# Substitutions in a minibinder against a flavodoxin-like protein

The target is a flavodoxin-like domain-containing protein from Bacillota.

Target sequence: MKTLVTYFSWSGNTTKIAQDIAKRTNGDLYRIERITPYSKDYNTCAYVEAKDEYDNHKRPAIKTPLPNINEYDAVIVAFPIWWYTSPMTVSTFFESFQDWKGKKVYIFANSYSDIPSQFTNSLNDAKRSANNANIIPGLYNKDIKNLQSWLKKNEF

Starting binder sequence: MKFESPEADKKFVREAHKTFDEAFKLLKLYEANGGKAVSSVGLNKEEFKKVESILAEIAKILFSP

Predicted structure:
């Protein structure tokens, strides 16, 4: 199965998760990056930049070129939970493709807290943003330790 | 993961968001006044420390680096 592993990461925590998934799936790795980098200062990034993007339903511009999703049988998208859901850059990524043509898209999220409704919010946001994608729940938080068995069950 | 009560989880997240927004407004007003009395709410320094602590706890719940 030809796999694309995309991710957004600010602190590097999600980068480690995405790299492990790409290694185990023999997948190609792609980083979603805002064109203007987020501040390295936690308070500025979290309370000003990210909060504003969430509150105002922004779609921050992301770096190009984007991967050609049509080359892949499956896409994995990994991110930290930012203000109740996925970061707005992830929504920009999903909306950058007019039609996902029923492609399997597996959502992986990590958060400091273990609040399942935040993961559910990110799945719903992905369904709204990734036109005609088949959005499938991946692993959330501590469940990531079950990655190998999960990958096997999902035919990776 | 199986959700114990989707409605309860959604309500908790909404109330946490609302509480954060209210507390964040107070903190910004306090900082804008040089860490002195906030004219709109009348909170003292001890009360602002409580607000700041609540903000930090809520942010840990809702935002992950």
């Amino acid at each position: 199965m030809k796999t694309l592993v995309t991710y957004f990461s600010w602190s590097g925590n999600t980068t480690k998760i995405a790299q492990d998934i790409a290694k185990r799936t023999n997948g190609d790795l792609y980083r979603i990056e805002r064109i203007t980098p987020y501040s390295k200062d936690y308070n500025t990034c979290a309370y000003v930049e990210a909060k504003d993007e969430y509150d105002n339903h922004k779609r921050p511009a992301i770096k190009t070129p984007l991967p050609n999703i049509n080359e892949y049988d499956a896409v994995i998208v990994a991110f930290p939970i930012w203000w109740y859901t996925s970061p707005m850059t992830v929504s920009t990524f999903f909306e950058s493709f007019q039609d996902w043509k029923g492609k399997k898209v597996y959502i992986f999220a990590n958060s400091y807290s273990d609040i399942p409704s935040q993961f559910t919010n990110s799945l719903n946001d992905a369904k709204r943003s990734a036109n005609n994608a088949n959005i499938i729940p991946g692993l959330y938080n501590k469940d990531i330790k079950n990655l190998q068995s999960w990958l096997k069950k999902n035919e990776f | 993961m199986k959700f114990e009560s989707p409605e309860a989880d959604k309500k908790f997240v909404r109330e946490a968001h609302k509480t954060f927004d209210e507390a964040f407004k107070l903190l910004k007003l306090y900082e804008a006044n040089g860490g002195k009395a906030v004219s709109s709410v009348g909170l003292n320094k001890e009360e602002f420390k409580k607000v700041e602590s609540i903000l930090a706890e809520i942010a840990k719940i809702l935002f992950s680096p």

All structures and binding effects described here are computed, and none has been measured.

## Step 1: F20N/F63I

With F20N/F63I, the binder is predicted to grip the target less well. It gives up aromatic rings at position 20 in helix 1 and position 63 in the C-terminal loop. Neither design can be placed reliably on the target, so contacts cannot explain the decline. The start remains the parent sequence, the best so far and the basis for the next step.

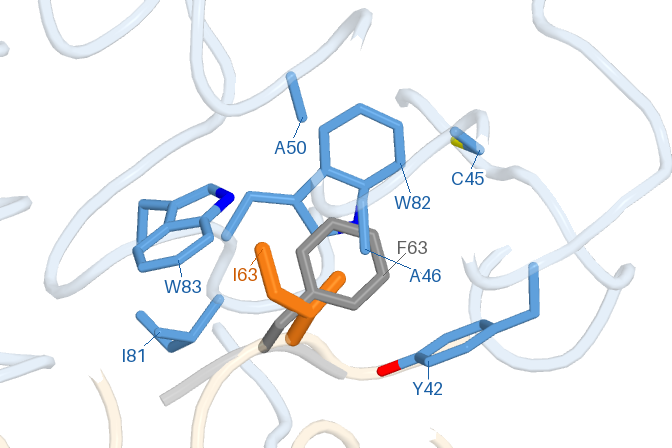
F63I, with the old side chain gray, the new one orange and target residues, including Tyr42, Trp82 and Trp83, blue. The close-ups each come from a single predicted structure, whose polar contacts are dashed; the text counts only contacts that most of the models share.

## Step 2: D9E/F63Y

When introduced into the binder, D9E/F63Y greatly improves predicted binding. A well-defined complex now emerges. Binder Glu9, in helix 1, hydrogen-bonds to target Tyr84 and Ser117 and rests against Tyr84. Binder Tyr63 nestles among target Tyr42, Ala46, Ala50, Trp82 and Trp83. Glutamate reaches farther than aspartate, and tyrosine adds a hydroxyl while staying aromatic; either change could account for the gain. Both enter the parent sequence.

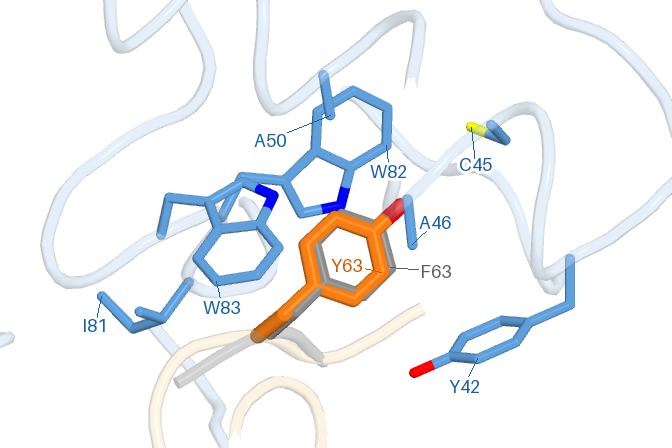
F63Y among target Tyr42, Ala46, Ala50, Trp82 and Trp83.

## Step 3: P65Y

P65Y appears to impair modelled binding severely. The binder's terminal Pro65 lies against target Trp10, Ser11, Tyr42 and Tyr112, and its backbone hydrogen-bonds to Ser11. With tyrosine, no dependable binding mode remains, suggesting that this site suits a compact, rigid ring. Proline stays.

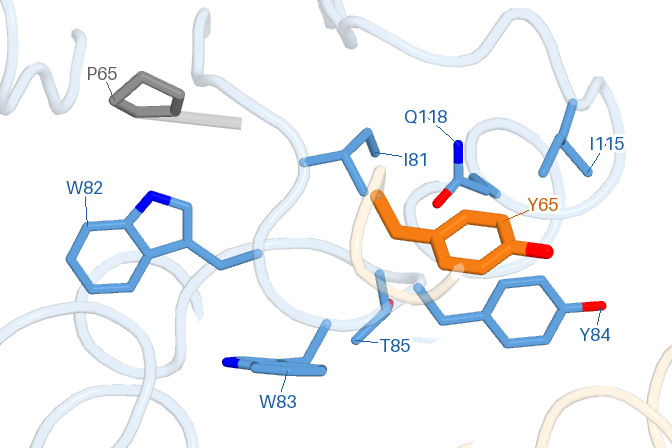
P65Y superimposed on the parent complex, near target Trp82, Trp83 and Tyr84.

## Step 4: H17M/D21N

Introduced into the binder, H17M/D21N gives a much lower predicted affinity. In helix 1 of the parent, His17 touches target Lys51, Tyr54 and Trp83, while Asp21 forms a salt bridge with target Lys51 despite the like charge of nearby target Asp55. The variant's placement is uncertain. Neutral asparagine cannot keep the salt bridge, but this step alone cannot separate the substitutions. The pair is dropped.

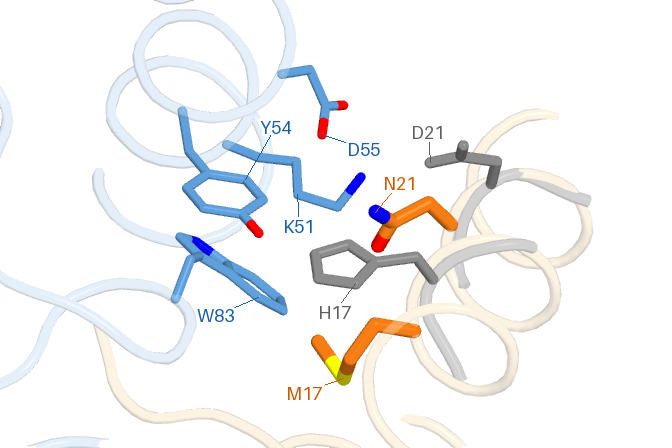
H17M/D21N overlaid on the parent complex, with target Lys51, Tyr54, Asp55 and Trp83.

## Step 5: I61L/S64D

For I61L/S64D, the prediction is a far worse binder. Position 61, in helix 2, keeps its backbone hydrogen bond to target Ser113. In the loop, binder Asp64 retains serine's links to target Ile81, Trp82, Ser111 and Tyr112 and also touches Pro80 and Asn110. Elsewhere, binder Glu9, His17 and Pro65 lose some packing. Burying a charge at 64 may be costly, although Leu61 could contribute. Neither is kept.

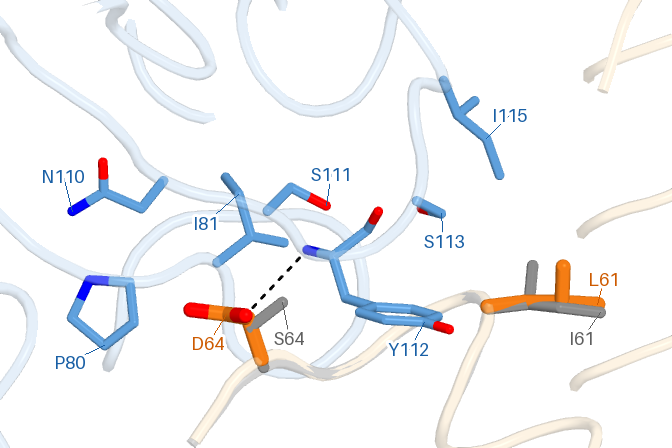
I61L/S64D with target Pro80, Ile81, Asn110, Ser111 and Ser113.

## Step 6: F3L

If the binder carries F3L, it is expected to bind far less strongly. Phe3, in its N-terminal loop, only grazes target Ile115, yet the leucine variant finds no convincing position on the target. So light a contact does not explain so large an effect. The parent sequence stands.

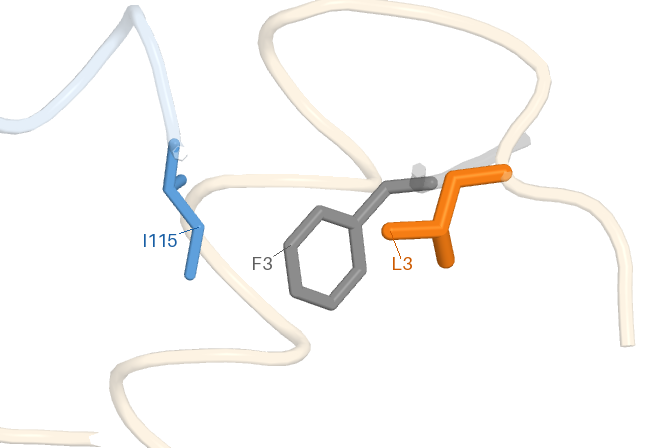
F3L beside target Ile115.

## Step 7: L62Y

With L62Y, the binder's computed grip is much weaker. Leu62, at the end of helix 2, packs against target Trp83 and Tyr84 and bonds to both backbone to backbone. Tyrosine preserves these contacts and reaches target Ile115, and helix 2 gains others. However, binder Met1 loses target Ile115, and binder Glu9 loses its hold on target Tyr84. The larger ring may displace its neighbours, and it is not retained.

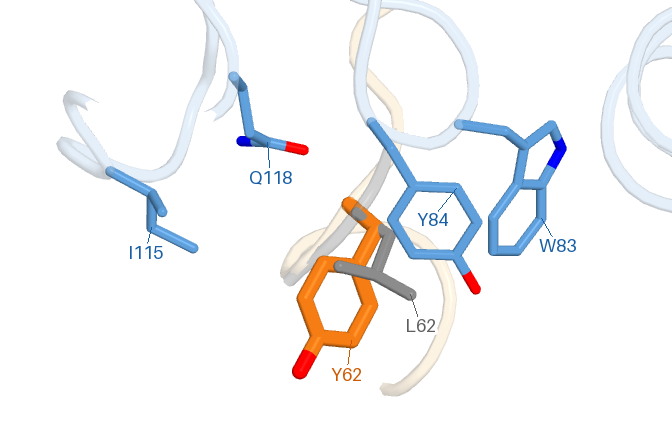
L62Y with target Trp83, Tyr84, Ile115 and Gln118.

## Step 8: F20N/I61V

When introduced together, F20N/I61V sharply impairs predicted binding. Binder Phe20 lies against target Tyr47, Lys51 and Trp83, which the small, polar asparagine scarcely reaches. Binder Val61 keeps the backbone bond to target Ser113. Lost aromatic packing is a plausible cause, though F20N is not tested alone. The parent sequence is unchanged.

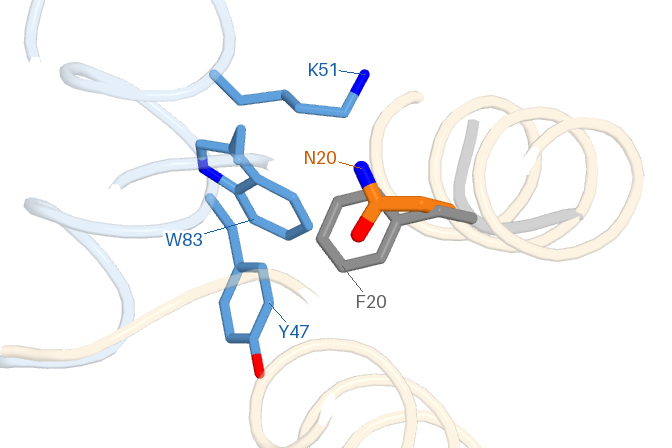
F20N with target Tyr47, Lys51 and Trp83.

## Step 9: H17M

H17M appears to improve modelled binding. Binder Met17 keeps histidine's packing against target Tyr54 and Trp83 but leaves Lys51, while binder Glu9 gains contacts with target Ile115 and Ser117. A flexible, nonpolar side chain may fit these aromatic rings better. The result also implicates D21N in the loss at step 4. H17M joins the parent sequence.

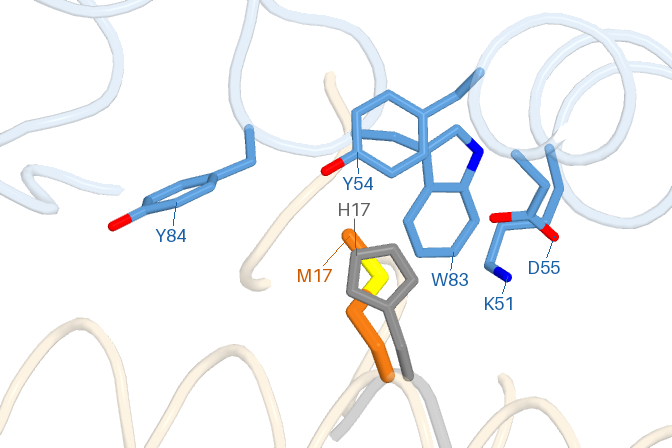
H17M with target Lys51, Tyr54 and Trp83.

## Step 10: K10R/A59K

Introduced into the new parent, K10R/A59K gives a badly compromised predicted affinity. In helix 1, binder Lys10 just brushes target Tyr84, whereas Arg10 meets target Ser117 and hydrogen-bonds to Asn121. In helix 2, binder Ala59 sits against target Tyr47 and Trp83; lysine leaves Trp83 and adds Tyr42, Ala46 and a hydrogen bond to Asn43. Meanwhile binder Phe3, Glu9 and Phe24 lose contacts, so the longer side chains may disturb the overall fit. Both are discarded.

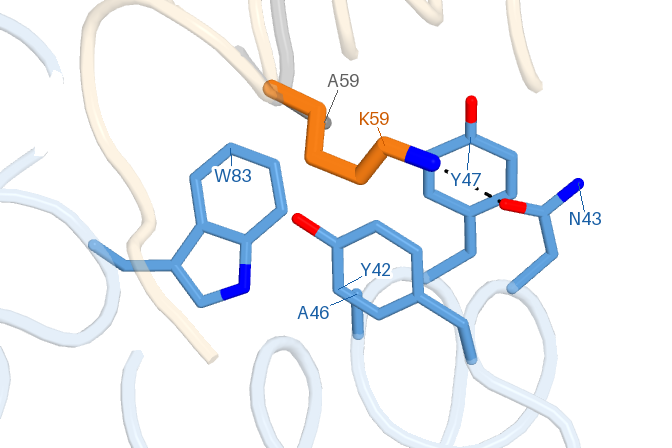
A59K with target Tyr42, Asn43, Ala46, Tyr47 and Trp83.

## Step 11: L62K

The forecast for L62K is a much poorer binder. Leucine's packing on target Trp83 and backbone bonds to Trp83 and Tyr84 give way to an ill-defined complex. A charged side chain probably suits this aromatic surface poorly. Leu62 stays in the binder.

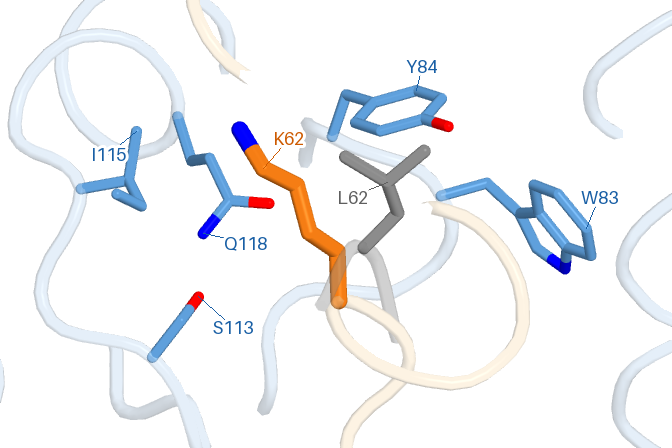
L62K near target Trp83, Tyr84 and Ile115.

## Step 12: F20L/A56V

If given F20L/A56V, the binder is predicted to bind far more weakly. In the parent, Phe20 covers target Tyr47, Lys51 and Trp83, and the backbone of Ala56, in helix 2, hydrogen-bonds to target Tyr47. The variant cannot be positioned with confidence. Leucine lacks the flat ring, and branched valine may crowd the site or strain the helix; either could be responsible. Neither is carried forward.

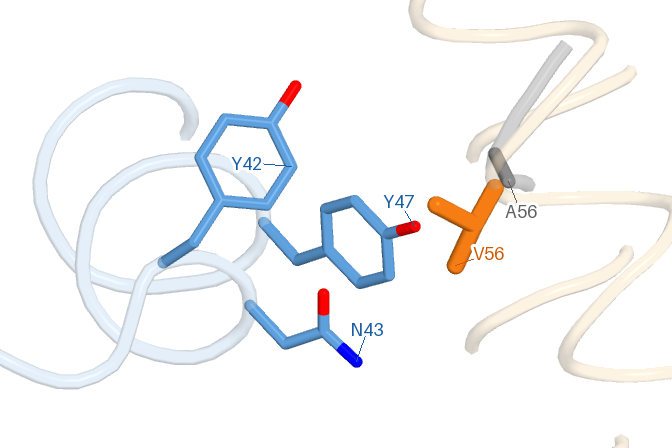
A56V superimposed on the parent complex, with target Tyr42, Asn43 and Tyr47.

## Step 13: A59S

With A59S, the binder is expected to hold the target much less well. Alanine's methyl group tucks against target Tyr47 and Trp83, whereas the serine variant has no reliable placement. A hydroxyl may be hard to bury here, and a preference for a small, nonpolar residue would also fit step 10. Alanine is retained.

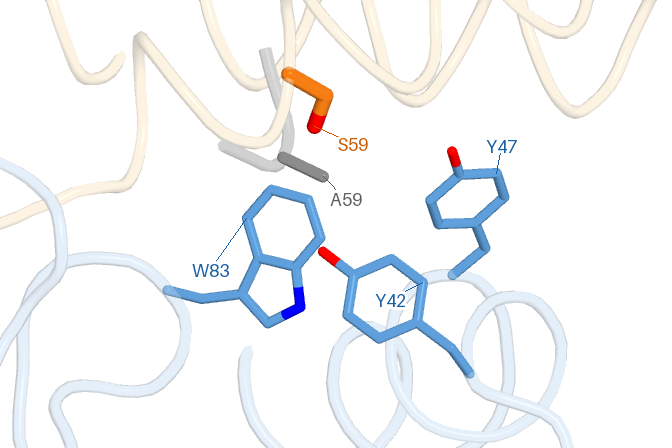
A59S overlaid on the parent complex, with target Tyr42, Tyr47 and Trp83.

## Step 14: F20W/L62A

When placed in the parent sequence, F20W/L62A impairs computed binding. Binder Trp20 meets the same target residues as phenylalanine, and binder Ala62 keeps the backbone bonds to target Trp83 and Tyr84 while touching both. Helix 1 gains some packing, but binder Glu9 loses its bond to target Tyr84, and binder Phe24 leaves target Val48. Either size change might reseat the helix. The pair is set aside.

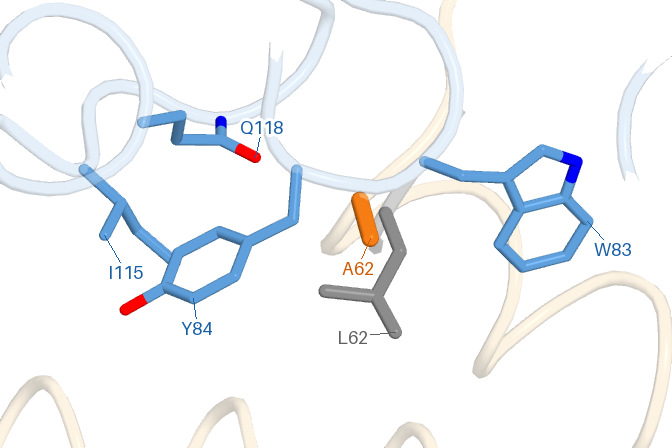
L62A with target Trp83, Tyr84 and Ile115.

## Step 15: L62F/Y63I

Introduced into the binder, L62F/Y63I gives a reduced predicted affinity. Binder Phe62 packs against target Trp83 and Tyr84 but loses the backbone bond to Tyr84. Binder Ile63 still touches target Tyr42, Ala46 and Trp82, yet falls short of Ala50 and Trp83. An underfilled pocket or the weaker backbone pairing could explain the decline. The parent sequence stands.

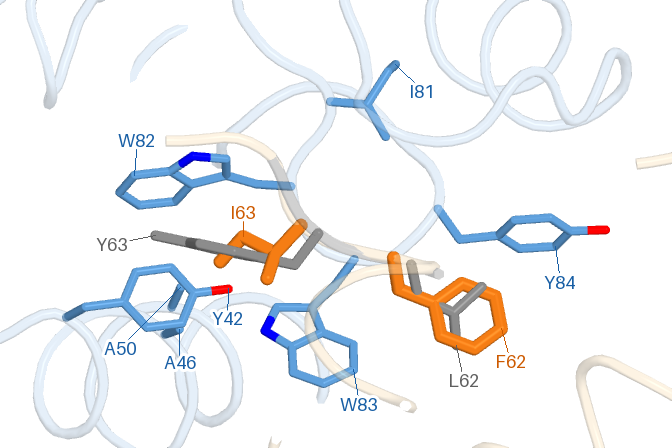
L62F/Y63I with target Tyr42, Ala50, Trp82, Trp83 and Tyr84.

## Step 16: F24L

If the binder takes F24L, its modelled binding becomes much weaker. Phe24, in binder helix 1, rests on target Tyr47 and Val48, whereas leucine makes no lasting contact. The binder shifts, its Met1 and Phe3 leaving target Ile115 and its Glu9 losing the bond to target Tyr84. The ring may therefore anchor the binder's orientation, and it is kept.

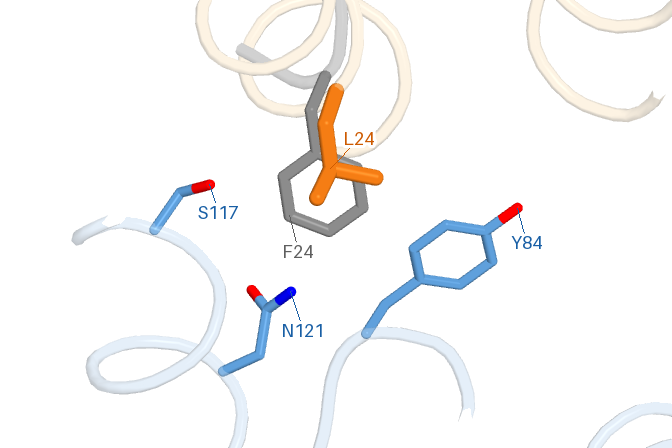
F24L, with the parent binder overlaid on the variant's placement and target Tyr84, Ser117 and Asn121 drawn.

## The design with D9E/H17M/F63Y

The best design overall is that of step 9, which is predicted to bind far better than the start, through a confidently modelled interface.

Final binder sequence: MKFESPEAEKKFVREAMKTFDEAFKLLKLYEANGGKAVSSVGLNKEEFKKVESILAEIAKILYSP

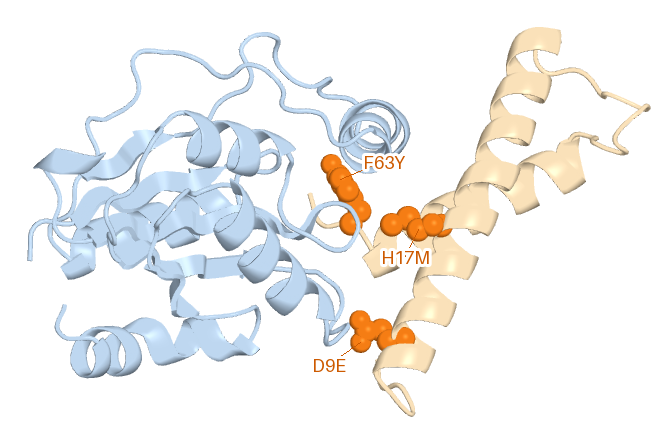
The final complex, with the target pale blue, the binder pale orange and the D9E/H17M/F63Y side chains as orange spheres.

## What this target wants from a binder

The predictions favor nonpolar packing around target Trp83 and Tyr47. On the binder, that means flexible Met17, aromatic Phe20 and Phe24, small Ala59 and medium-sized Leu62, with Tyr63 filling the pocket beside target Tyr42 and Trp82. Binder residues 61 to 65 supply backbone hydrogen bonds and end in compact Ser64 and Pro65. Among polar contacts, the models favor binder Glu9 reaching target Tyr84 and Ser117, and binder Asp21 pairing with target Lys51. Glu9 and Tyr63 arrive together, so their separate contributions are unknown.

The predictions argue against leucine in place of binder Phe3 or Phe24, a polar residue at 59, tyrosine or lysine at 62, and tyrosine at 65. Paired substitutions also caution against neutralizing Asp21, replacing Phe20 or placing a charge at 64. Added contacts are no assurance of better predicted binding when established ones are lost elsewhere.